Q: The target is a YCII-related domain-containing protein from a Myxococcales bacterium.

Target sequence: MADFMFLYRASAEANQRAMGTPEAARASMQAFMTWIQELERKGHVKDYGQPLDRAGKVVRGPGVATDGPFTELKDLVLGFTLIQAESLEEAARLAEGCPMLQGEASVEVRPIAQANY

Starting nanobody, numbered sequentially: QVQLVETGGGLVQAGGSLRLSCAASGNIRGFFLVGWFRQAPGKQRELVAAIMPFFGSEYADSVKGRFTISRDNTKGSVYLQMNSLKPEDTAVYYCAATLFRGGDSEEDYWGRGTQVTVSS

Predicted starting complex, target first:
């Protein structure tokens, strides 16, 4: 098993759009939780992670900070989950089930660098 | 268990402002949907504003542009800034938090409510 981070991302424009009704938003959260719990049941979840607030700062040096997300990527990181899988290919396959993909969001799958040697 | 306590309600003239605060005894950040609901006499409880995990804030159409939901990033306290109040905003306002458990299983936590009365 190796460790991977799922990074949930959306464009700033997509994240600014209305999410629809409160009922749709609740349904989306239930679908997400159902999906991540299925991954947990199969032994893939190391940490559920957290959703992130939209507010933030980018710090580039002492006294050099700007508000907002990292603008060079033009995407917001919406949250993260820590996953274990046998390979990057398997981790990516697990990510394909994420309900957020049905909208304009994506899941970036990043291997976590191991310090085992 | 989470306990929620609302403050900041009261009587205000139409066109005025109030700021509601919700204190929590536990952590309501993360995968909690947190928000404000209201119930006027003889009406069903309705969502006013919520902070959605991943996607930020949503508002009922009737309050868009007048009300703002926010959260204290350090303690997770939740606020509702209400501007340009109208008599139809008169209601008991409840702070609520929902933890989603997957499927159709949820844990809902409700405050006792605070009365907001807007006089003409």
């Amino acid at each position: 098993m190796a460790d991977f981070m799922f990074l949930y991302r959306a464009s700033a424009e997509a994240n600014q759009r209305a999410m629809g009704t409160p009922e749709a938003a609740r349904a989306s959260m239930q679908a997400f939780m159902t999906w991540i719990q299925e991954l947990e049941r199969k032994g893939h979840v190391k940490d559920y992670g957290q959703p992130l607030d939209r507010a933030g700062k980018v710090v580039r040096g002492p006294g050099v900070a700007t508000d907002g997300p990292f603008t060079e990527l033009k995407d917001l990181v919406l949250g993260f989950t820590l996953i274990q899988a046998e390979s990057l290919e398997e981790a990516a396959r697990l990510a394909e089930g994420c309900p957020m993909l049905q909208g304009e969001a994506s899941v970036e799958v990043r291997p976590i660098a191991q310090a085992n040697y | 268990q989470v306990q929620l306590v609302e403050t900041g309600g009261g009587l205000v003239q139409a066109g005025g402002s109030l700021r509601l605060s919700c204190a929590a005894s536990g952590n309501i950040r993360g995968f909690f949907l947190v928000g404000w609901f209201r119930q006027a006499p003889g009406k069903q409880r309705e969502l006013v504003a919520a902070i959605m995990p991943f996607f930020g804030s949503e508002y009922a159409d009737s309050v868009k542009g007048r009300f703002t939901i926010s959260r204290d990033n350090t303690k997770g306290s939740v606020y509702l800034q209400m501007n340009s109040l109208k008599p139809e905003d008169t209601a008991v306002y409840y702070c609520a938090a929902t933890l989603f458990r997957g499927g159709d299983s949820e844990e809902d936590y409700w405050g006792r409510g605070t009365q907001v009365t807007v006089s003409s």

A: All structures and effects here are computed, by comparing predicted interfaces, rather than measured.

Q: For the first round, what is the expected outcome of nanobody mutations P53M, F54W and E106F?

A: Binding is likely far weaker than at the start, which remains the template. In CDR2, P53 and F54 originally rest against target M29 and P51, while E106 in CDR3 forms a salt bridge with target R26. Added bulk and lost charge could both hurt, but the variant has no reliable pose to explain the result.

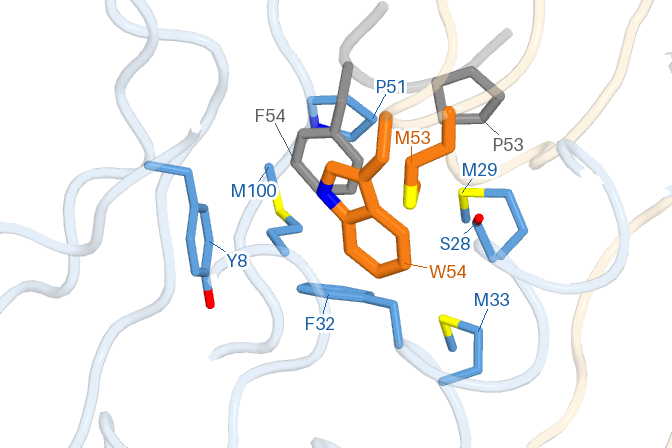
P53M and F54W overlaid on the earlier pose near target M29, F32 and P51, with old side chains gray, new ones orange and target residues blue. The close-ups each come from a single predicted structure, whose polar contacts are dashed; a bond that most other predictions lack is treated as absent in the text.

Q: Does G103R, in CDR3, hold the target more firmly than the template does?

A: No, less firmly in the prediction. The glycine's backbone hydrogen-bonds to target T34, whereas arginine only grazes Q37. Binder G102 and S105 also lose their backbone bonds to target Q30, suggesting that glycine's flexibility helps this loop fit.

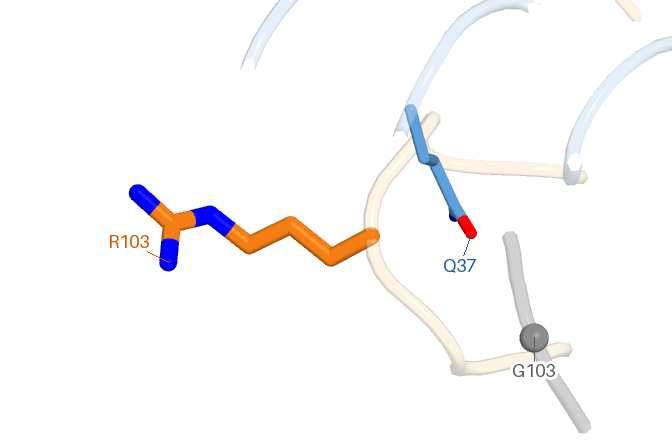
G103R beside target Q37, with the old binder overlaid on the new pose.

Q: Does binding go down after E58F, in CDR2?

A: No, predicted binding goes up, and this becomes the template. Glutamate hardly reaches target M19 and G20, while phenylalanine lies against M19 and P22. A ring probably suits that nonpolar patch better than a charge.

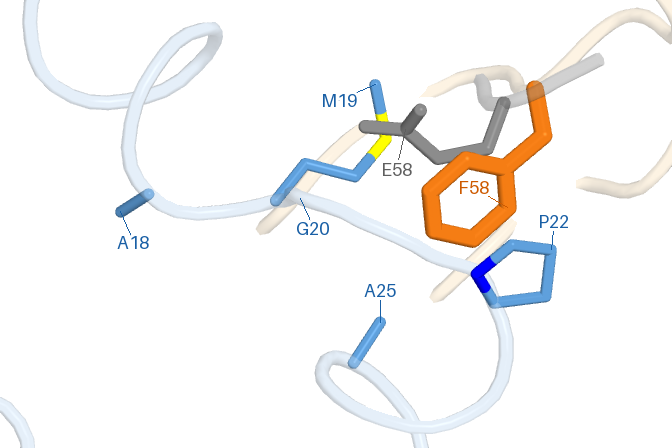
E58F with target M19, G20 and P22.

Q: What is expected from F31Y, R101G and E106K?

A: Binding is likely weaker, so the template stays. In CDR1, Y31 keeps phenylalanine's contacts with target F32, M33 and P51 and adds hydrogen bonds to the target backbone at Q50 and F80. But G101 loses arginine's backbone bond to target Q37, K106 loses the salt bridge to R26, and the pose shifts. Lysine seems a poor partner for arginine, though its effect is not isolated.

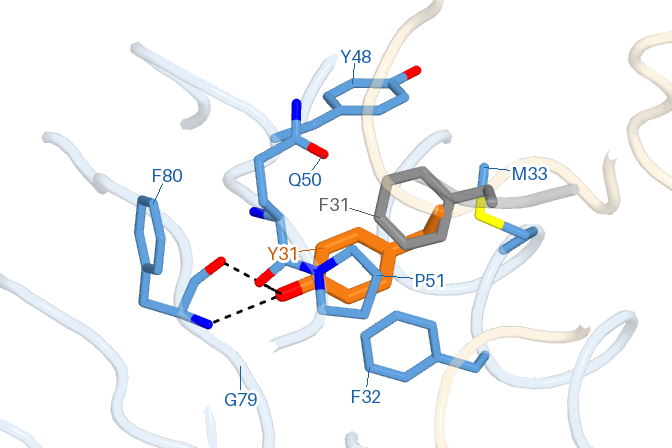
F31Y among target F32, M33, Q50 and F80.

Q: Is the target held more firmly with F54L?

A: No, the modelled hold is weaker. Phenylalanine sits among target M29, F32, P51, L78 and M100. Leucine reaches Y8 but loses M29, P51 and a backbone bond to N15, and neighboring binder F55 loses its bond to target R54. The smaller side chain probably fills this hydrophobic pocket less well.

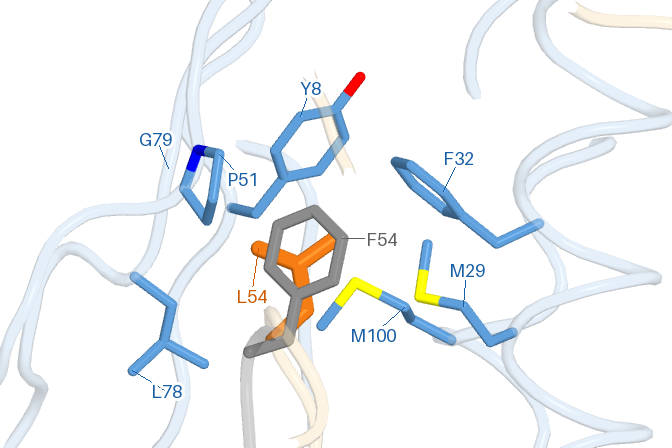
F54L with target Y8, F32, L78 and M100.

Q: Does binding drop with F31W, F54L and F55D together?

A: Yes, predicted binding drops sharply. W31 spreads further than phenylalanine, reaching target Y8 and M29 and bonding to the backbone of Y48. However, L54 again makes reduced contact, and D55 in CDR2 gives up the ring's packing on target A18, M19 and A25. The uncovered nonpolar surface may outweigh any gain.

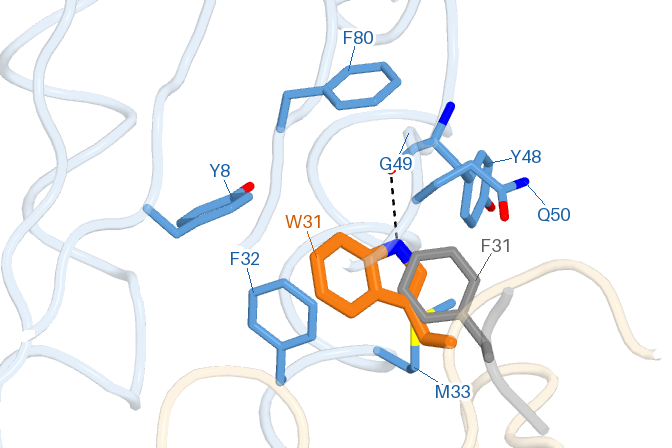
F31W with target Y8, F32, M33 and Y48.

Q: Give the expected outcome of F55W, F100Q and E106D.

A: Binding is likely much impaired. In the template, CDR3's F100 lies across R26, M29 and Q30 on a target helix. Glutamine removes that ring, aspartate shortens the reach toward R26, and tryptophan enlarges position 55. With no dependable pose, the cause stays open.

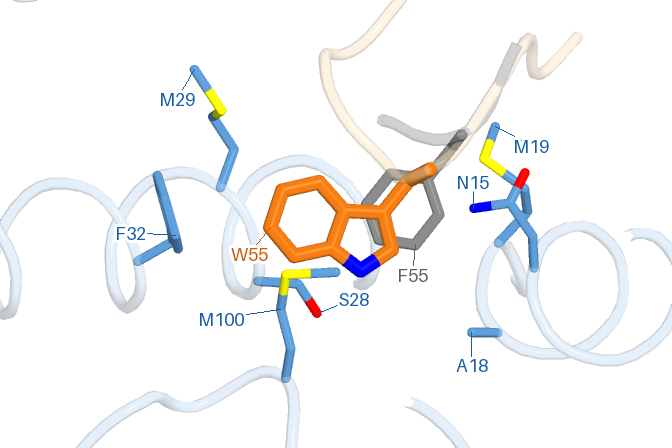
F55W near target N15, M19 and S28.

Q: Do S57T, F58L and F100I give a firmer hold?

A: No, a far looser one is predicted. In CDR2, T57 loses serine's faint touch on target M19, and L58 keeps P22 but loses M19. I100 trades target R26 for M33. The flat rings may cover these surfaces better than branched side chains, though the mutations cannot be separated.

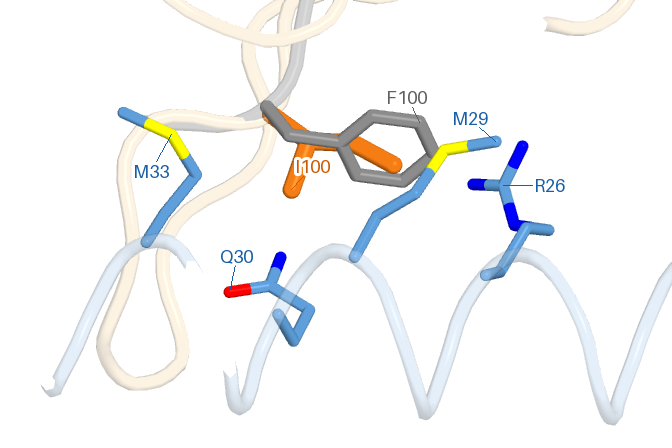
F100I with target R26, M29, Q30 and M33.

Q: Does binding fall after F54G, F55Y and F58E?

A: Yes, steeply in the prediction, and no trustworthy pose emerges. Glycine removes the side chain that sat against target F32 and L78, tyrosine adds a hydroxyl to a ring in largely nonpolar surroundings, and glutamate undoes the earlier gain at 58.

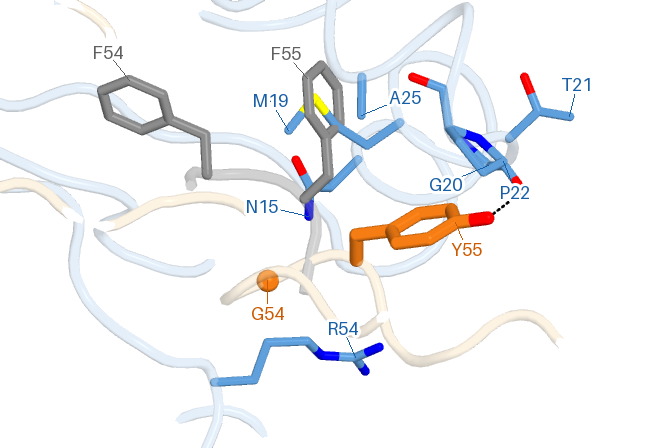
F55Y and F54G near target N15, M19 and R54.

Q: What should F31L, F55Y and G103P do?

A: They likely weaken binding greatly. L31 makes no lasting contact where phenylalanine met target F32, M33 and P51. Y55 hydrogen-bonds to target S28 but loses the backbone bond to R54. P103 touches target T34 without glycine's hydrogen bond, and the loop's bonds to Q30 disappear, consistent with a need for flexibility there.

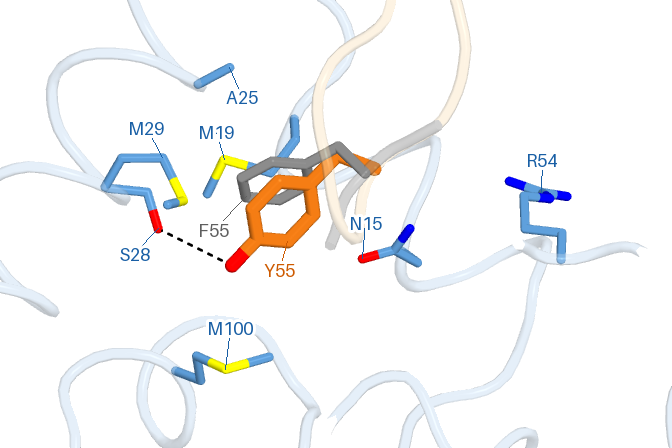
F55Y with target N15, M19 and S28.

Q: Is the grip firmer with G30S, F55M and F100L?

A: No, it is computed to be much weaker. G30 in CDR1 only brushes target Q50 and P51, while F55 and F100 lay their rings against target helices. Losing both rings is a plausible cause, but there is no credible pose to check.

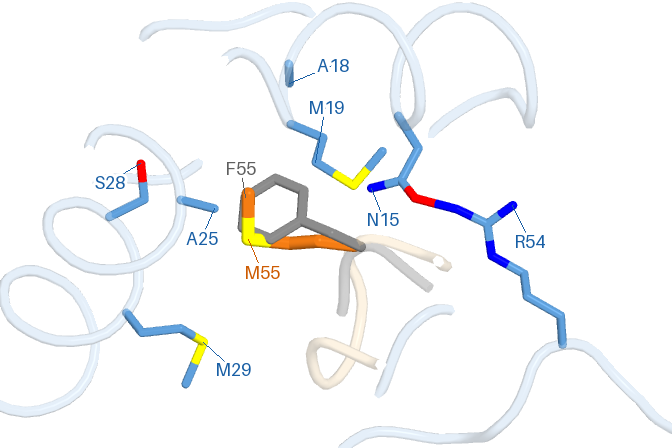
F55M overlaid on the earlier pose near target A18, M19 and A25.

Q: Does M52W, in CDR2, lower binding?

A: Yes, by a lot in the prediction. Methionine scarcely meets target P22 and A25, whereas tryptophan covers M19 through P22 plus A25 and bonds to M19's backbone. Meanwhile, binder F55 moves toward target R54 and L76, and binder F54 loses target F32 and M100. The new ring may be crowding its neighbors.

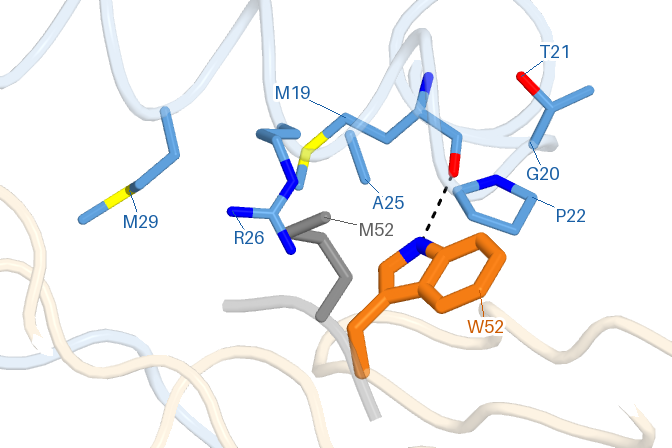
M52W with target M19, G20, T21, P22 and A25.

Q: What is the expected result of R101W, G102D and G103F?

A: Binding is likely far poorer, with no convincing pose. The original CDR3 residues use their backbones to bond with target Q37, Q30 and T34, respectively. Replacing both glycines may prevent the turn that allows this.

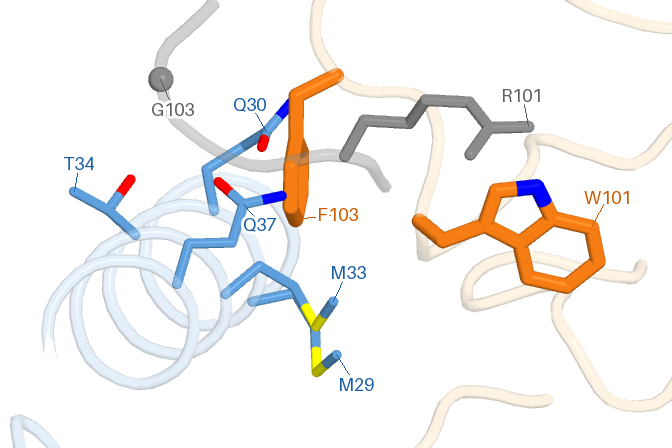
R101W and G103F overlaid on the earlier pose near target Q30, T34 and Q37.

Q: Do G30V, M52Y and D108M tighten the hold?

A: No, the predicted hold is much looser. V30 gains packing on target Q50, and Y52 on M19, P22 and A25. But M108 in CDR3 drops aspartate's salt bridge to target R26, and framework R71 loses its own to target D53. The added packing apparently does not make up for such losses.

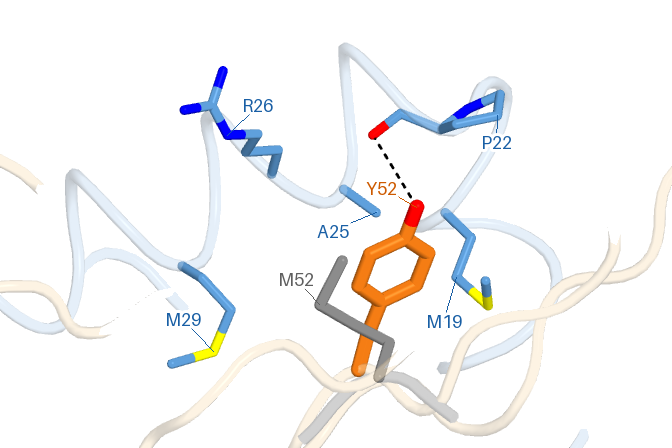
M52Y with target M19, P22 and A25.

Q: Does binding go down with F55D alone?

A: Yes, predicted binding falls far, and the pose becomes uncertain. A small, charged side chain is probably a poor substitute for the ring covering target A18, M19, A25 and S28.

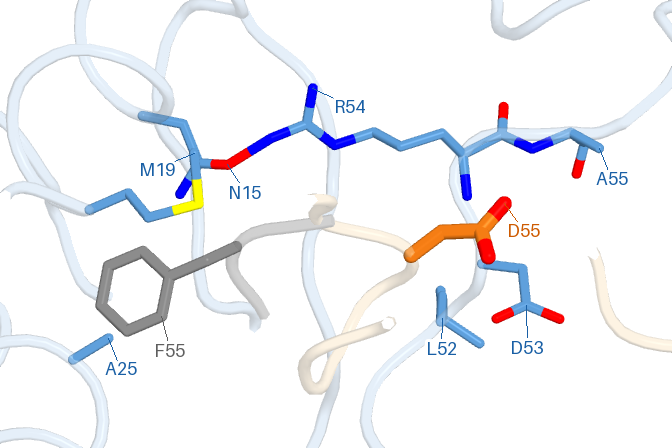
F55D overlaid on the earlier pose near target M19, A25 and D53.

Q: And the expected outcome of F31W, M52W and F55D together?

A: Binding is likely improved, and this becomes the template. W31 adds target M29 to phenylalanine's contacts. W52 covers the M19 to A25 patch and bonds to M19's backbone, while D55 rests against target R54, despite the like charge of nearby D53. Binder F54 now bonds to D53 through its backbone.

M52W and F55D each fared badly alone. Perhaps W52 takes over the surface F55 vacates, while the smaller D55 relieves crowding. W31's share is not isolated.

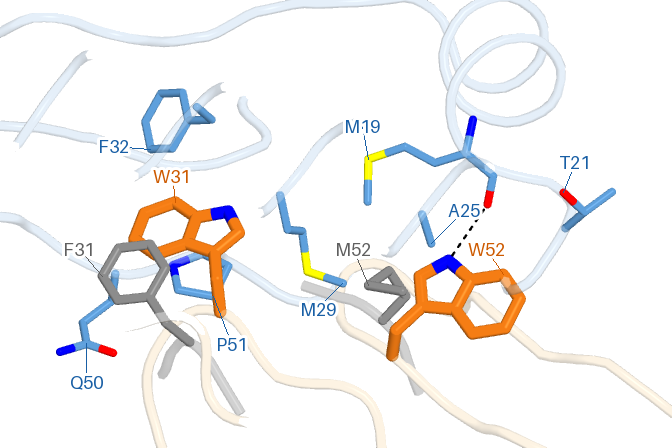
F31W and M52W with target M19, A25, M29, F32 and P51.

Q: Is the target held more firmly after R101K?

A: No, about as firmly in the prediction, so the template stays. Arginine only skims target M33, and lysine bonds to Q37 through its backbone. Neither positive side chain appears to contribute much directly.

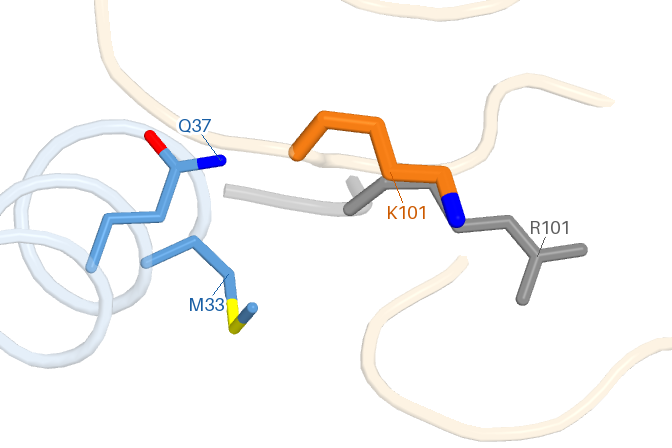
R101K with target M33 and Q37.

Q: Which design is best overall?

A: The one carrying F31W, M52W, F55D and E58F. It is predicted to bind far better than the start, with moderate confidence in its interface.

Its sequence: QVQLVETGGGLVQAGGSLRLSCAASGNIRGWFLVGWFRQAPGKQRELVAAIWPFDGSFYADSVKGRFTISRDNTKGSVYLQMNSLKPEDTAVYYCAATLFRGGDSEEDYWGRGTQVTVSS

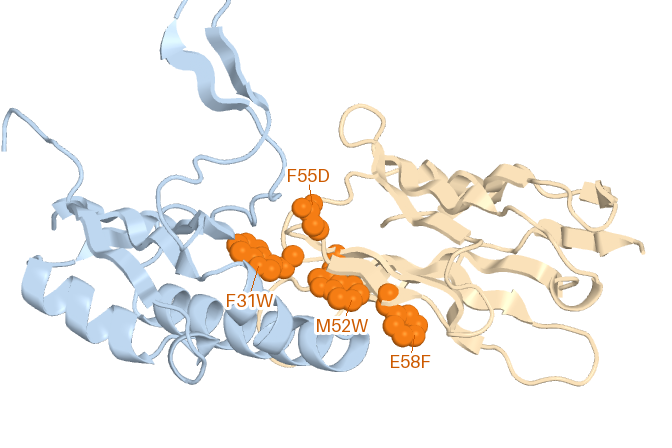
The final complex, with the target pale blue, the binder pale orange and side chains changed from the start as orange spheres.

Q: What does this target want from a binder?

A: The predictions favor aromatic rings on its nonpolar surfaces: binder W31 against target M29, F32, M33 and P51, W52 and F58 around target P22, F54 by target L76 and L78, and F100 along target R26, M29 and Q30. Around these, they favor keeping binder E106 paired with target R26, binder R71 with target D53, and a glycine-rich CDR3 whose backbone bonds to target Q30, T34 and Q37. Position 101 accepts arginine or lysine.

They disfavor shrinking F54 or replacing G103, and, less certainly because other mutations came along, losing the rings at 31 and 100 or the acids facing target R26. Positions 52 and 55 are best chosen together: the target's M19 and A25 patch appears to want a large ring from one of them, and designs with rings at both or neither fare poorly.